Interviewer: The target is a helix-turn-helix domain from Pseudomonadota, and the binder is a nanobody, each numbered sequentially along its chain.

Target: MIAGREVISSIEALMQARTLYRDANLTLGRLARRAGIPARQISGAINRTTGKNVSQYVNEFRIAEACQLLQSTDKPVAAIMFEAGFQTKSNFNREFRRVTGLSPVEWRQQKSGAA

Starting binder: DVQLVESGGGLVQAGGSLRVSCAASGRSVLIPASGWFRQAPGKEREFVAAINFLTGKTYYADSVKGRFTISRDSAKNTVYLQMNSLKPEDTAVYYCAAIASVSATDPRDEDNYNYWGQGTQVTVSS

Predicted complex (target, then binder):
């Protein structure tokens, strides 16, 4: 008996073990096995609760970590991209702009200026 | 885990201003958003303001719009609530809270918050 918000809570707990979303090869199947929840139930809960597909949802964790690293370190954007679990610059830049509204360089510059 | 510590509460006369602060410390956990809630004696805790750290978007309860401003100092890992034109109705314990989830679509819903501070008292005298 798992309501959609309980499914989301279980997945969020797994994502706080940062290695899960950092795995560029993470699949819905692997997520389902790790969570102990059928894959269809996970994708359905994410879509109903957030309006996103699983890929977008996982990428939001990756972008959140990328933002934290951009703010707290001097690491090059490319290094941060790979550490967060992205494999290509085009995917990273697209998802970064989707989530934050800015490019990674713009975002870092804005947050540094606010310091 | 994350620890949240509020400061800056106190006694102020109606029409006055006060700034409360929330400092986050502890082991790194992804924190996409943070907010303020308040609870007056005998009332339910209610949403006051929130900020999404990824987008910079801010959210306010209708009762405080135009009077309160939430902001963040990313270098100090600190969130502020600037409270202007204070009214006796603003008297409450103010709680800082943080969302450790990207799935939390409504930062006004207190059930989406994973970490809570102990609160700071704000008292507005007439």
């Amino acid at each position: 008996m798992i309501a959609g918000r309980e499914v989301i809570s279980s997945i969020e707990a797994l994502m706080q073990a940062r290695t899960l979303y950092r795995d560029a090869n993470l699949t819905l199947g692997r997520l389902a096995r790790r969570a102990g929840i059928p894959a269809r139930q996970i994708s359905g809960a994410i879509n109903r609760t957030t309006g996103k597909n699983v890929s977008q949802y996982v990428n939001e964790f990756r972008i959140a970590e990328a933002c934290q690293l951009l703010q707290s370190t001097d690491k090059p954007v490319a290094a941060i991209m790979f550490e967060a679990g992205f494999q290509t610059k085009s995917n990273f830049n697209r998802e970064f702009r989707r989530v934050t509204g800015l490019s990674p360089v713009e975002w870092r510059q804005q947050k540094s200026g606010a310091a | 885990d994350v620890q949240l510590v509020e400061s800056g509460g106190g006694l102020v006369q109606a029409g006055g201003s006060l700034r409360v602060s929330c400092a986050a410390s502890g082991r790194s956990v992804l924190i996409p958003a943070s907010g303020w809630f308040r609870q007056a004696p005998g009332k339910e805790r209610e949403f006051v303001a929130a900020i999404n750290f990824l987008t910079g978007k801010t959210y306010y309860a209708d009762s405080v719009k135009g009077r309160f401003t939430i902001s963040r100092d990313s270098a100090k890992n600190t969130v502020y609530l600037q409270m202007n034109s204070l009214k006796p109705e603003d008297t409450a314990v103010y709680y800082c809270a943080a969302i450790a989830s990207v799935s939390a679509t409504d930062p006004r819903d207190e059930d989406n918050y994973n970490y809570w501070g102990q609160g700071t008292q704000v008292t507005v005298s007439s």

What is the site like?

Designer: It is mostly helical, running from the target's polar E12 and Q16, across Y57, F61 and A64, to Q71 and W107. All three binder CDRs reach it, as does some framework. These structures and outcomes come from computation, with nothing measured. Each mutant is built on the best design so far, the incumbent, and compared with it.

Interviewer: Do F53V and S101R together improve the fit?

Designer: No, predicted binding is far worse, and the binder has no reliable placement. Before, F53 in CDR2 grazes the target's W107, and S101 in CDR3 hydrogen-bonds to its E12. Arginine could in principle pair with glutamate but may be too bulky here. Either mutation could be responsible.

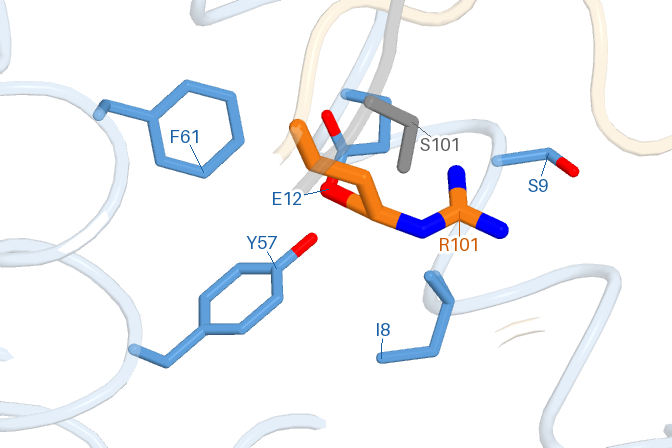
S101R near the target's E12, Y57 and F61, with the old side chain gray, the new one orange and target residues blue. The close-ups each come from a single predicted structure, whose polar contacts are dashed; a bond that most other predictions lack is treated as absent in the text.

Interviewer: Where does S103A stand against the incumbent?

Designer: Ahead in predicted binding, so it is kept. This CDR3 serine hydrogen-bonds to the target's E12 through both backbone and side chain, whereas alanine only brushes I8, E12, T49, T50 and Y57. Lost bonds don't explain a gain, though a methyl group may suit these partly nonpolar surroundings better than a hydroxyl.

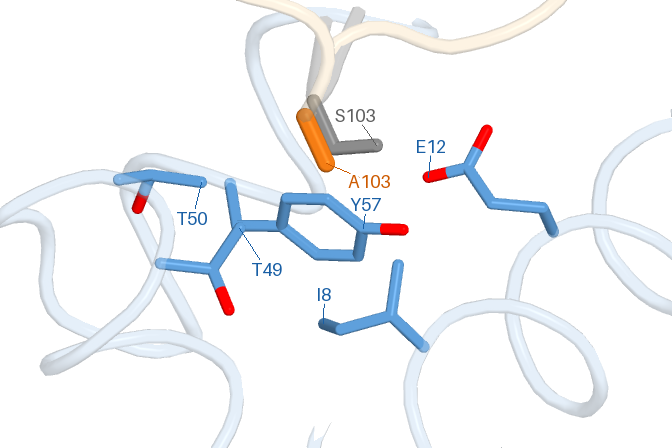
S103A among the target's I8, E12, T49, T50 and Y57.

Interviewer: Would G56L count as affinity maturation?

Designer: Yes, modelled affinity rises, and the leucine joins the incumbent. Glycine at this CDR2 position makes no lasting contact, while leucine rests against the target's Q110. It probably helps by covering surface that glycine cannot reach.

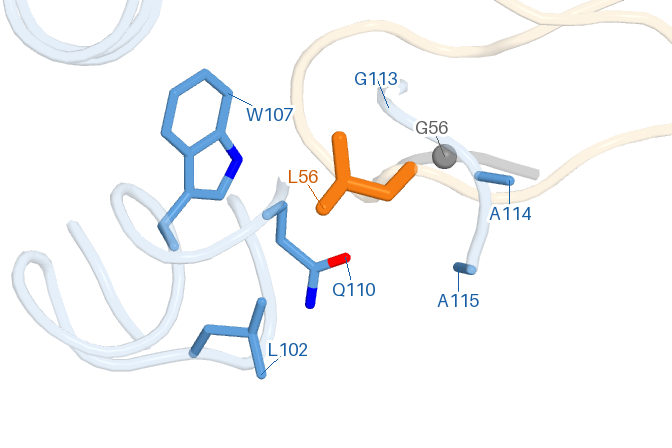
G56L near the target's L102, W107 and Q110.

Interviewer: Is A100N bad news for binding?

Designer: Yes, the prediction is worse, so alanine stays. Both residues hydrogen-bond from the CDR3 backbone to the target's Q16, so the contacts don't explain the loss. Asparagine adds size and polarity without finding a new partner.

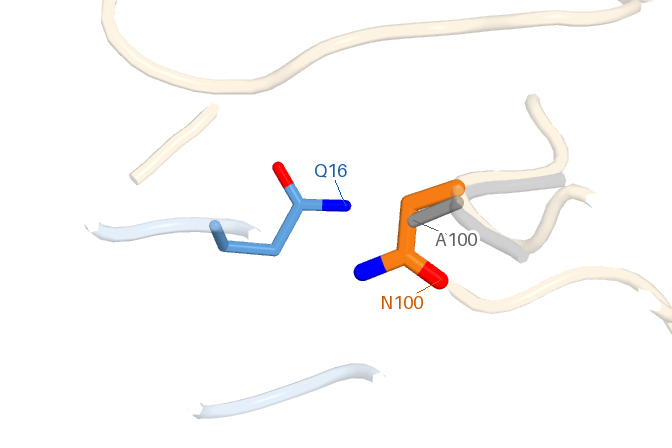
A100N beside the target's Q16.

Interviewer: Does L30P enhance affinity?

Designer: No, computed affinity falls. L30 in CDR1 makes a backbone hydrogen bond to the target's Q16 and lies against Y21, F61, A64 and E65. Proline, which is shorter and has no backbone NH, keeps only A64 and E65. The binder's Y115 gains a bond to Q16, apparently too little to compensate.

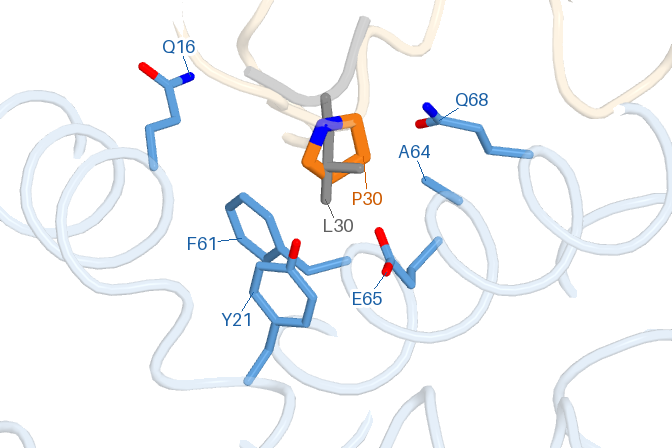
L30P with the target's Q16, Y21, F61, A64 and E65.

Interviewer: Do L54V and A104V make for a better interface?

Designer: Yes, predicted binding improves, and both carry forward. In CDR2, V54 keeps leucine's backbone bond to the target's W107 and its contact with A64, but gives up C67 and V99. Position 104 in CDR3 has no persistent contact either way. That leaves the gain unexplained, and neither mutation can be credited alone.

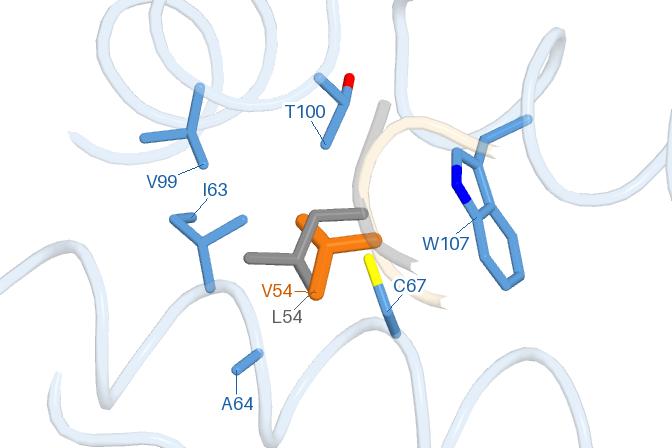
L54V near the target's A64, C67, V99 and W107.

Interviewer: How does a mutant with L30R and L56I compare?

Designer: It is predicted to fall far behind, with no dependable binding arrangement. In the incumbent, L30 sits against the target's F61, A64 and E65, and L56 against W107 and Q110. Arginine brings a charge to a partly hydrophobic patch, and isoleucine moves the branch nearer the backbone. This pair alone cannot apportion the blame.

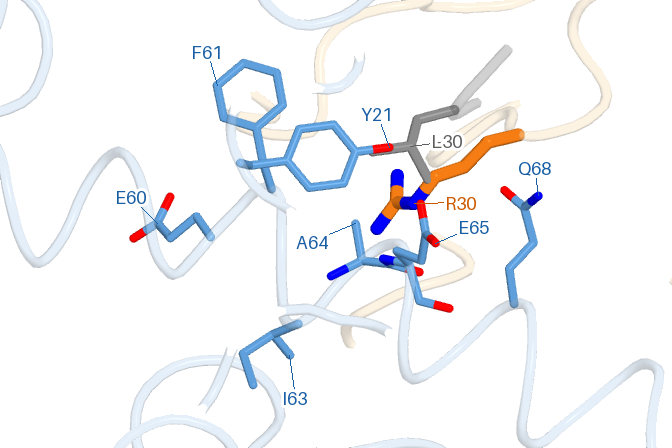
L30R laid onto the incumbent's pose, near the target's F61, A64 and E65.

Interviewer: Does S101N mature affinity?

Designer: No, it erodes predicted affinity. Asparagine still hydrogen-bonds to the target's E12 and also presses against it, but the neighbouring binder residue V102 loses its packing on the target's Y57. The larger side chain may nudge CDR3 out of place.

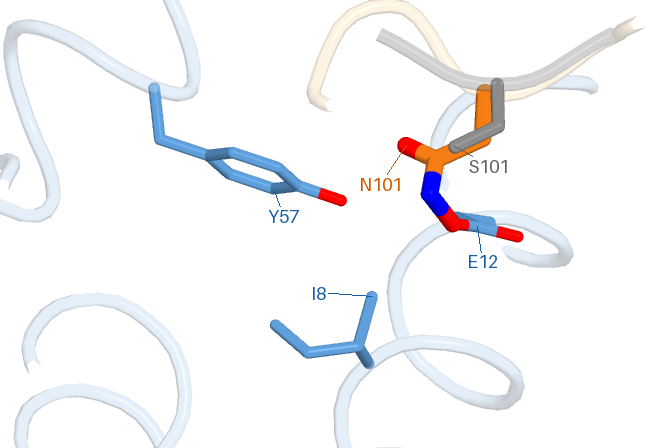
S101N beside the target's I8, E12 and Y57.

Interviewer: Are L56T and A103W harmful together?

Designer: Yes, severely so in the predictions, which find no convincing pose. The incumbent's A103 now makes a backbone bond to the target's E12, and tryptophan may not fit there. Threonine also offers less nonpolar surface than L56 presents to W107 and Q110. Either or both could matter.

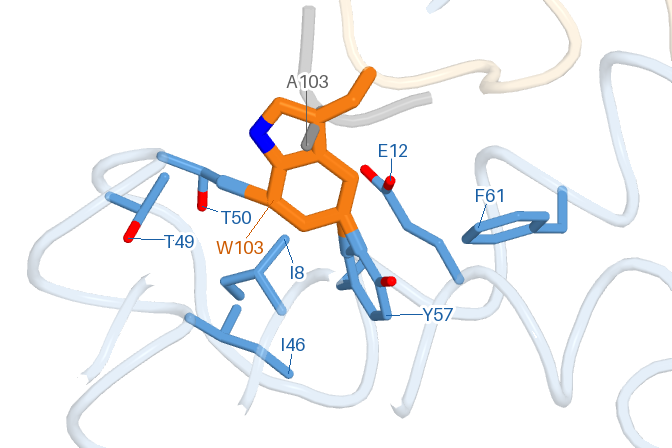
A103W among the target's I8, E12, T49, T50 and Y57.

Interviewer: Does L30Y bind more tightly than the incumbent?

Designer: No, its expected affinity is much lower. Tyrosine retains the backbone bond to the target's Q16 and the contacts with A64 and E65, but trades F61 for Q68. The binder's framework residue S74 gains a hydrogen bond to Q71, which doesn't rescue it. As with proline, losing F61 may be the cost.

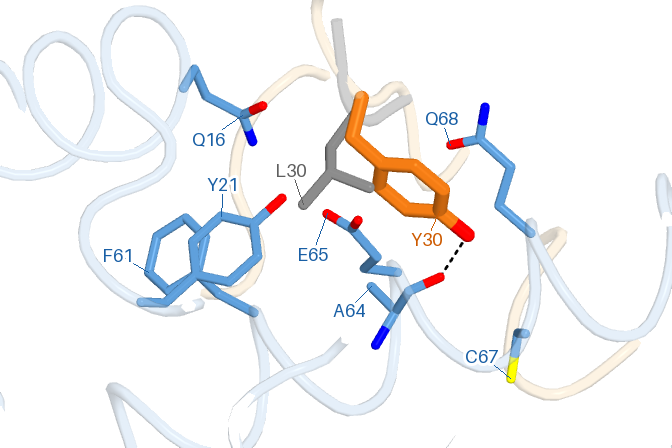
L30Y near the target's Q16, F61, A64, E65 and Q68.

Interviewer: Does L30G improve complementarity?

Designer: No, modelled binding worsens sharply, and the complex has no trustworthy pose. Glycine has no side chain to lay against the target's F61, A64 and E65, and may loosen the backbone that bonds to Q16. Alongside the other substitutions, this suggests that leucine's size, shape and hydrophobicity all matter.

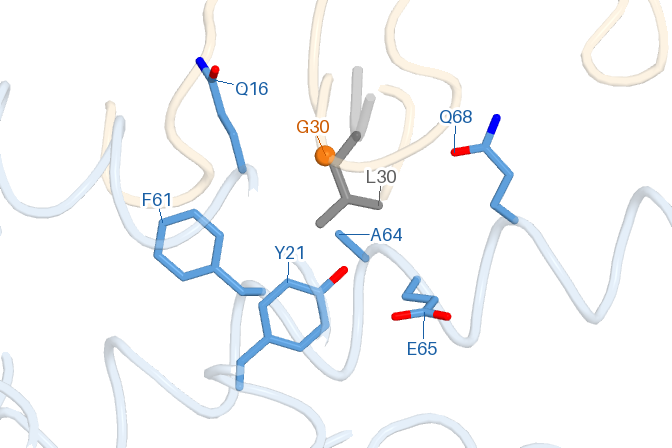
L30G with the target's Q16, F61, A64 and E65.

Interviewer: Where do F53L and L56I leave the binder?

Designer: Behind the incumbent in predicted binding. L53 skims the target's C67 and W107 as phenylalanine does, and I56 still meets W107 and Q110. In the framework, D73 gains a backbone bond to the target's Q71 while S74 stops packing against it. None of this clearly explains the loss. Still, a pose survives with L56I, which points to arginine as the main problem in the L30R pair.

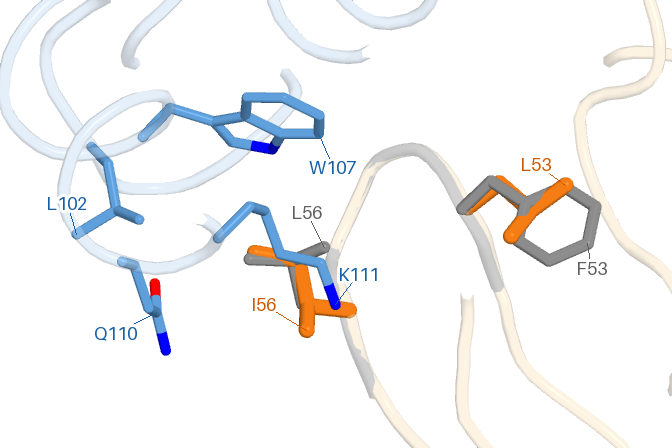
L56I, from the mutant also carrying F53L, near the target's L102, W107 and Q110.

Interviewer: Is F53G an affinity-maturing change?

Designer: No, predicted affinity drops steeply, and no pose is well supported. F53 makes only glancing contact with the target's C67 and W107, so direct contacts hardly account for that. Its ring may support the shape of CDR2, which would fit the poor showing of the mutants carrying valine or leucine here.

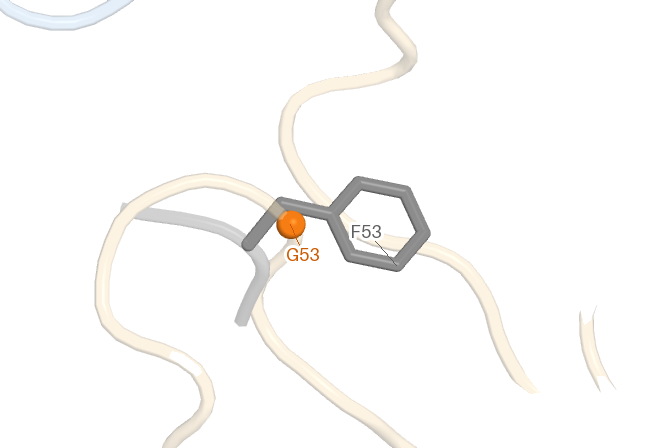
F53G laid onto the incumbent's pose, with no target residue close enough to draw.

Interviewer: Do V54L and L56G hurt binding?

Designer: Yes, the modelled result is worse. Both restore starting residues. L54 regains the target's C67 while keeping A64 and the backbone bond to W107, but G56 abandons W107 and Q110 and merely brushes K111. That agrees with the earlier gain from G56L, although it doesn't isolate position 54.

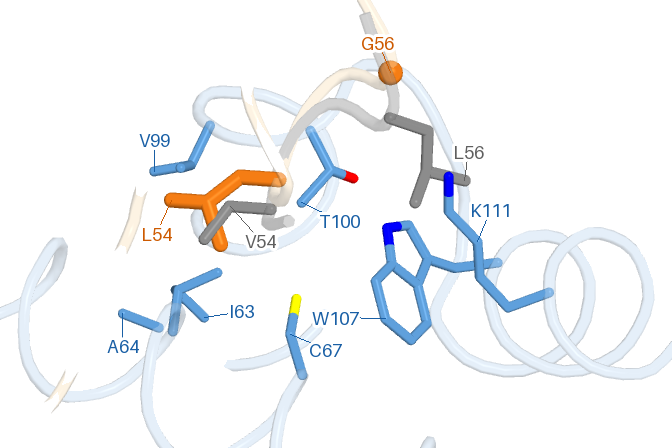
V54L and L56G near the target's A64, C67, W107 and K111.

Interviewer: Does S101P show enhanced affinity?

Designer: No, predicted affinity is diminished. Proline touches the target's E12 but cannot donate a hydrogen bond as serine does. Since asparagine keeps a bond and also loses ground, the position seems to need a donor that is small.

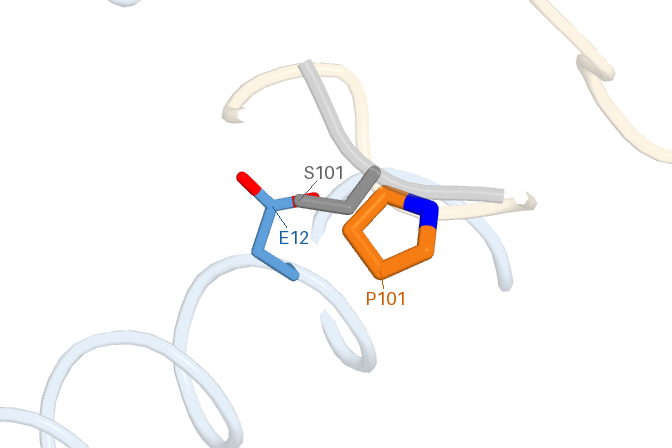
S101P beside the target's E12.

Interviewer: Does P32I improve the fit?

Designer: Yes, computed binding improves, and this mutant becomes the incumbent. Proline at this CDR1 position has no stable contact, and isoleucine just reaches the target's A64. So faint a touch explains little, though replacing a rigid proline might let the loop settle better.

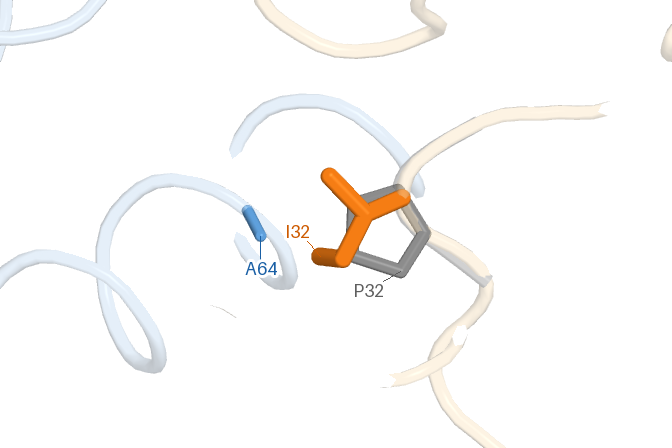
P32I near the target's A64.

Interviewer: Which design is best overall?

Designer: That last one, which carries P32I, L54V, G56L, S103A and A104V. It is predicted to bind far better than the starting binder, with a confidently modelled interface.

Final binder: DVQLVESGGGLVQAGGSLRVSCAASGRSVLIIASGWFRQAPGKEREFVAAINFVTLKTYYADSVKGRFTISRDSAKNTVYLQMNSLKPEDTAVYYCAAIASVAVTDPRDEDNYNYWGQGTQVTVSS

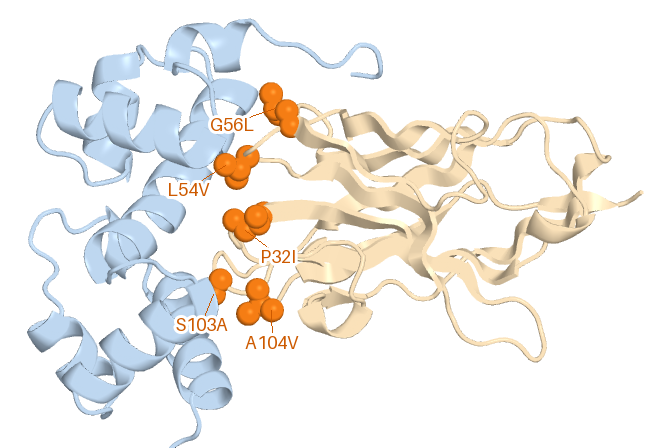
The final complex, with the target pale blue, the binder pale orange and the changed side chains as orange spheres.

Interviewer: What does this target want from a binder?

Designer: The predictions favor nonpolar packing held in place by hydrogen bonds, many from the binder's backbone. In CDR1, they favor leucine at 30, bonding to the target's Q16 and covering F61, A64, E65 and Q68, with V29 also against Q16 and isoleucine at 32. In CDR2, they favor phenylalanine at 53, valine at 54 against the target's A64 and bonded to W107, and leucine at 56 against W107 and Q110. Valine at 54 and at 104 is supported only as a pair.

In CDR3, small residues fare best: alanine at 100 for the backbone bond to the target's Q16, and serine at 101 and alanine at 103 for E12. V102, never varied, also bonds to E12 and packs against Y57, E60 and F61, while the framework's S74 holds Q71.

The predictions disfavor proline, glycine, tyrosine and probably arginine at 30, and glycine at 53 or 56. They also disfavor asparagine at 100 or 101, proline at 101 and, less certainly, bulky side chains near the target's E12.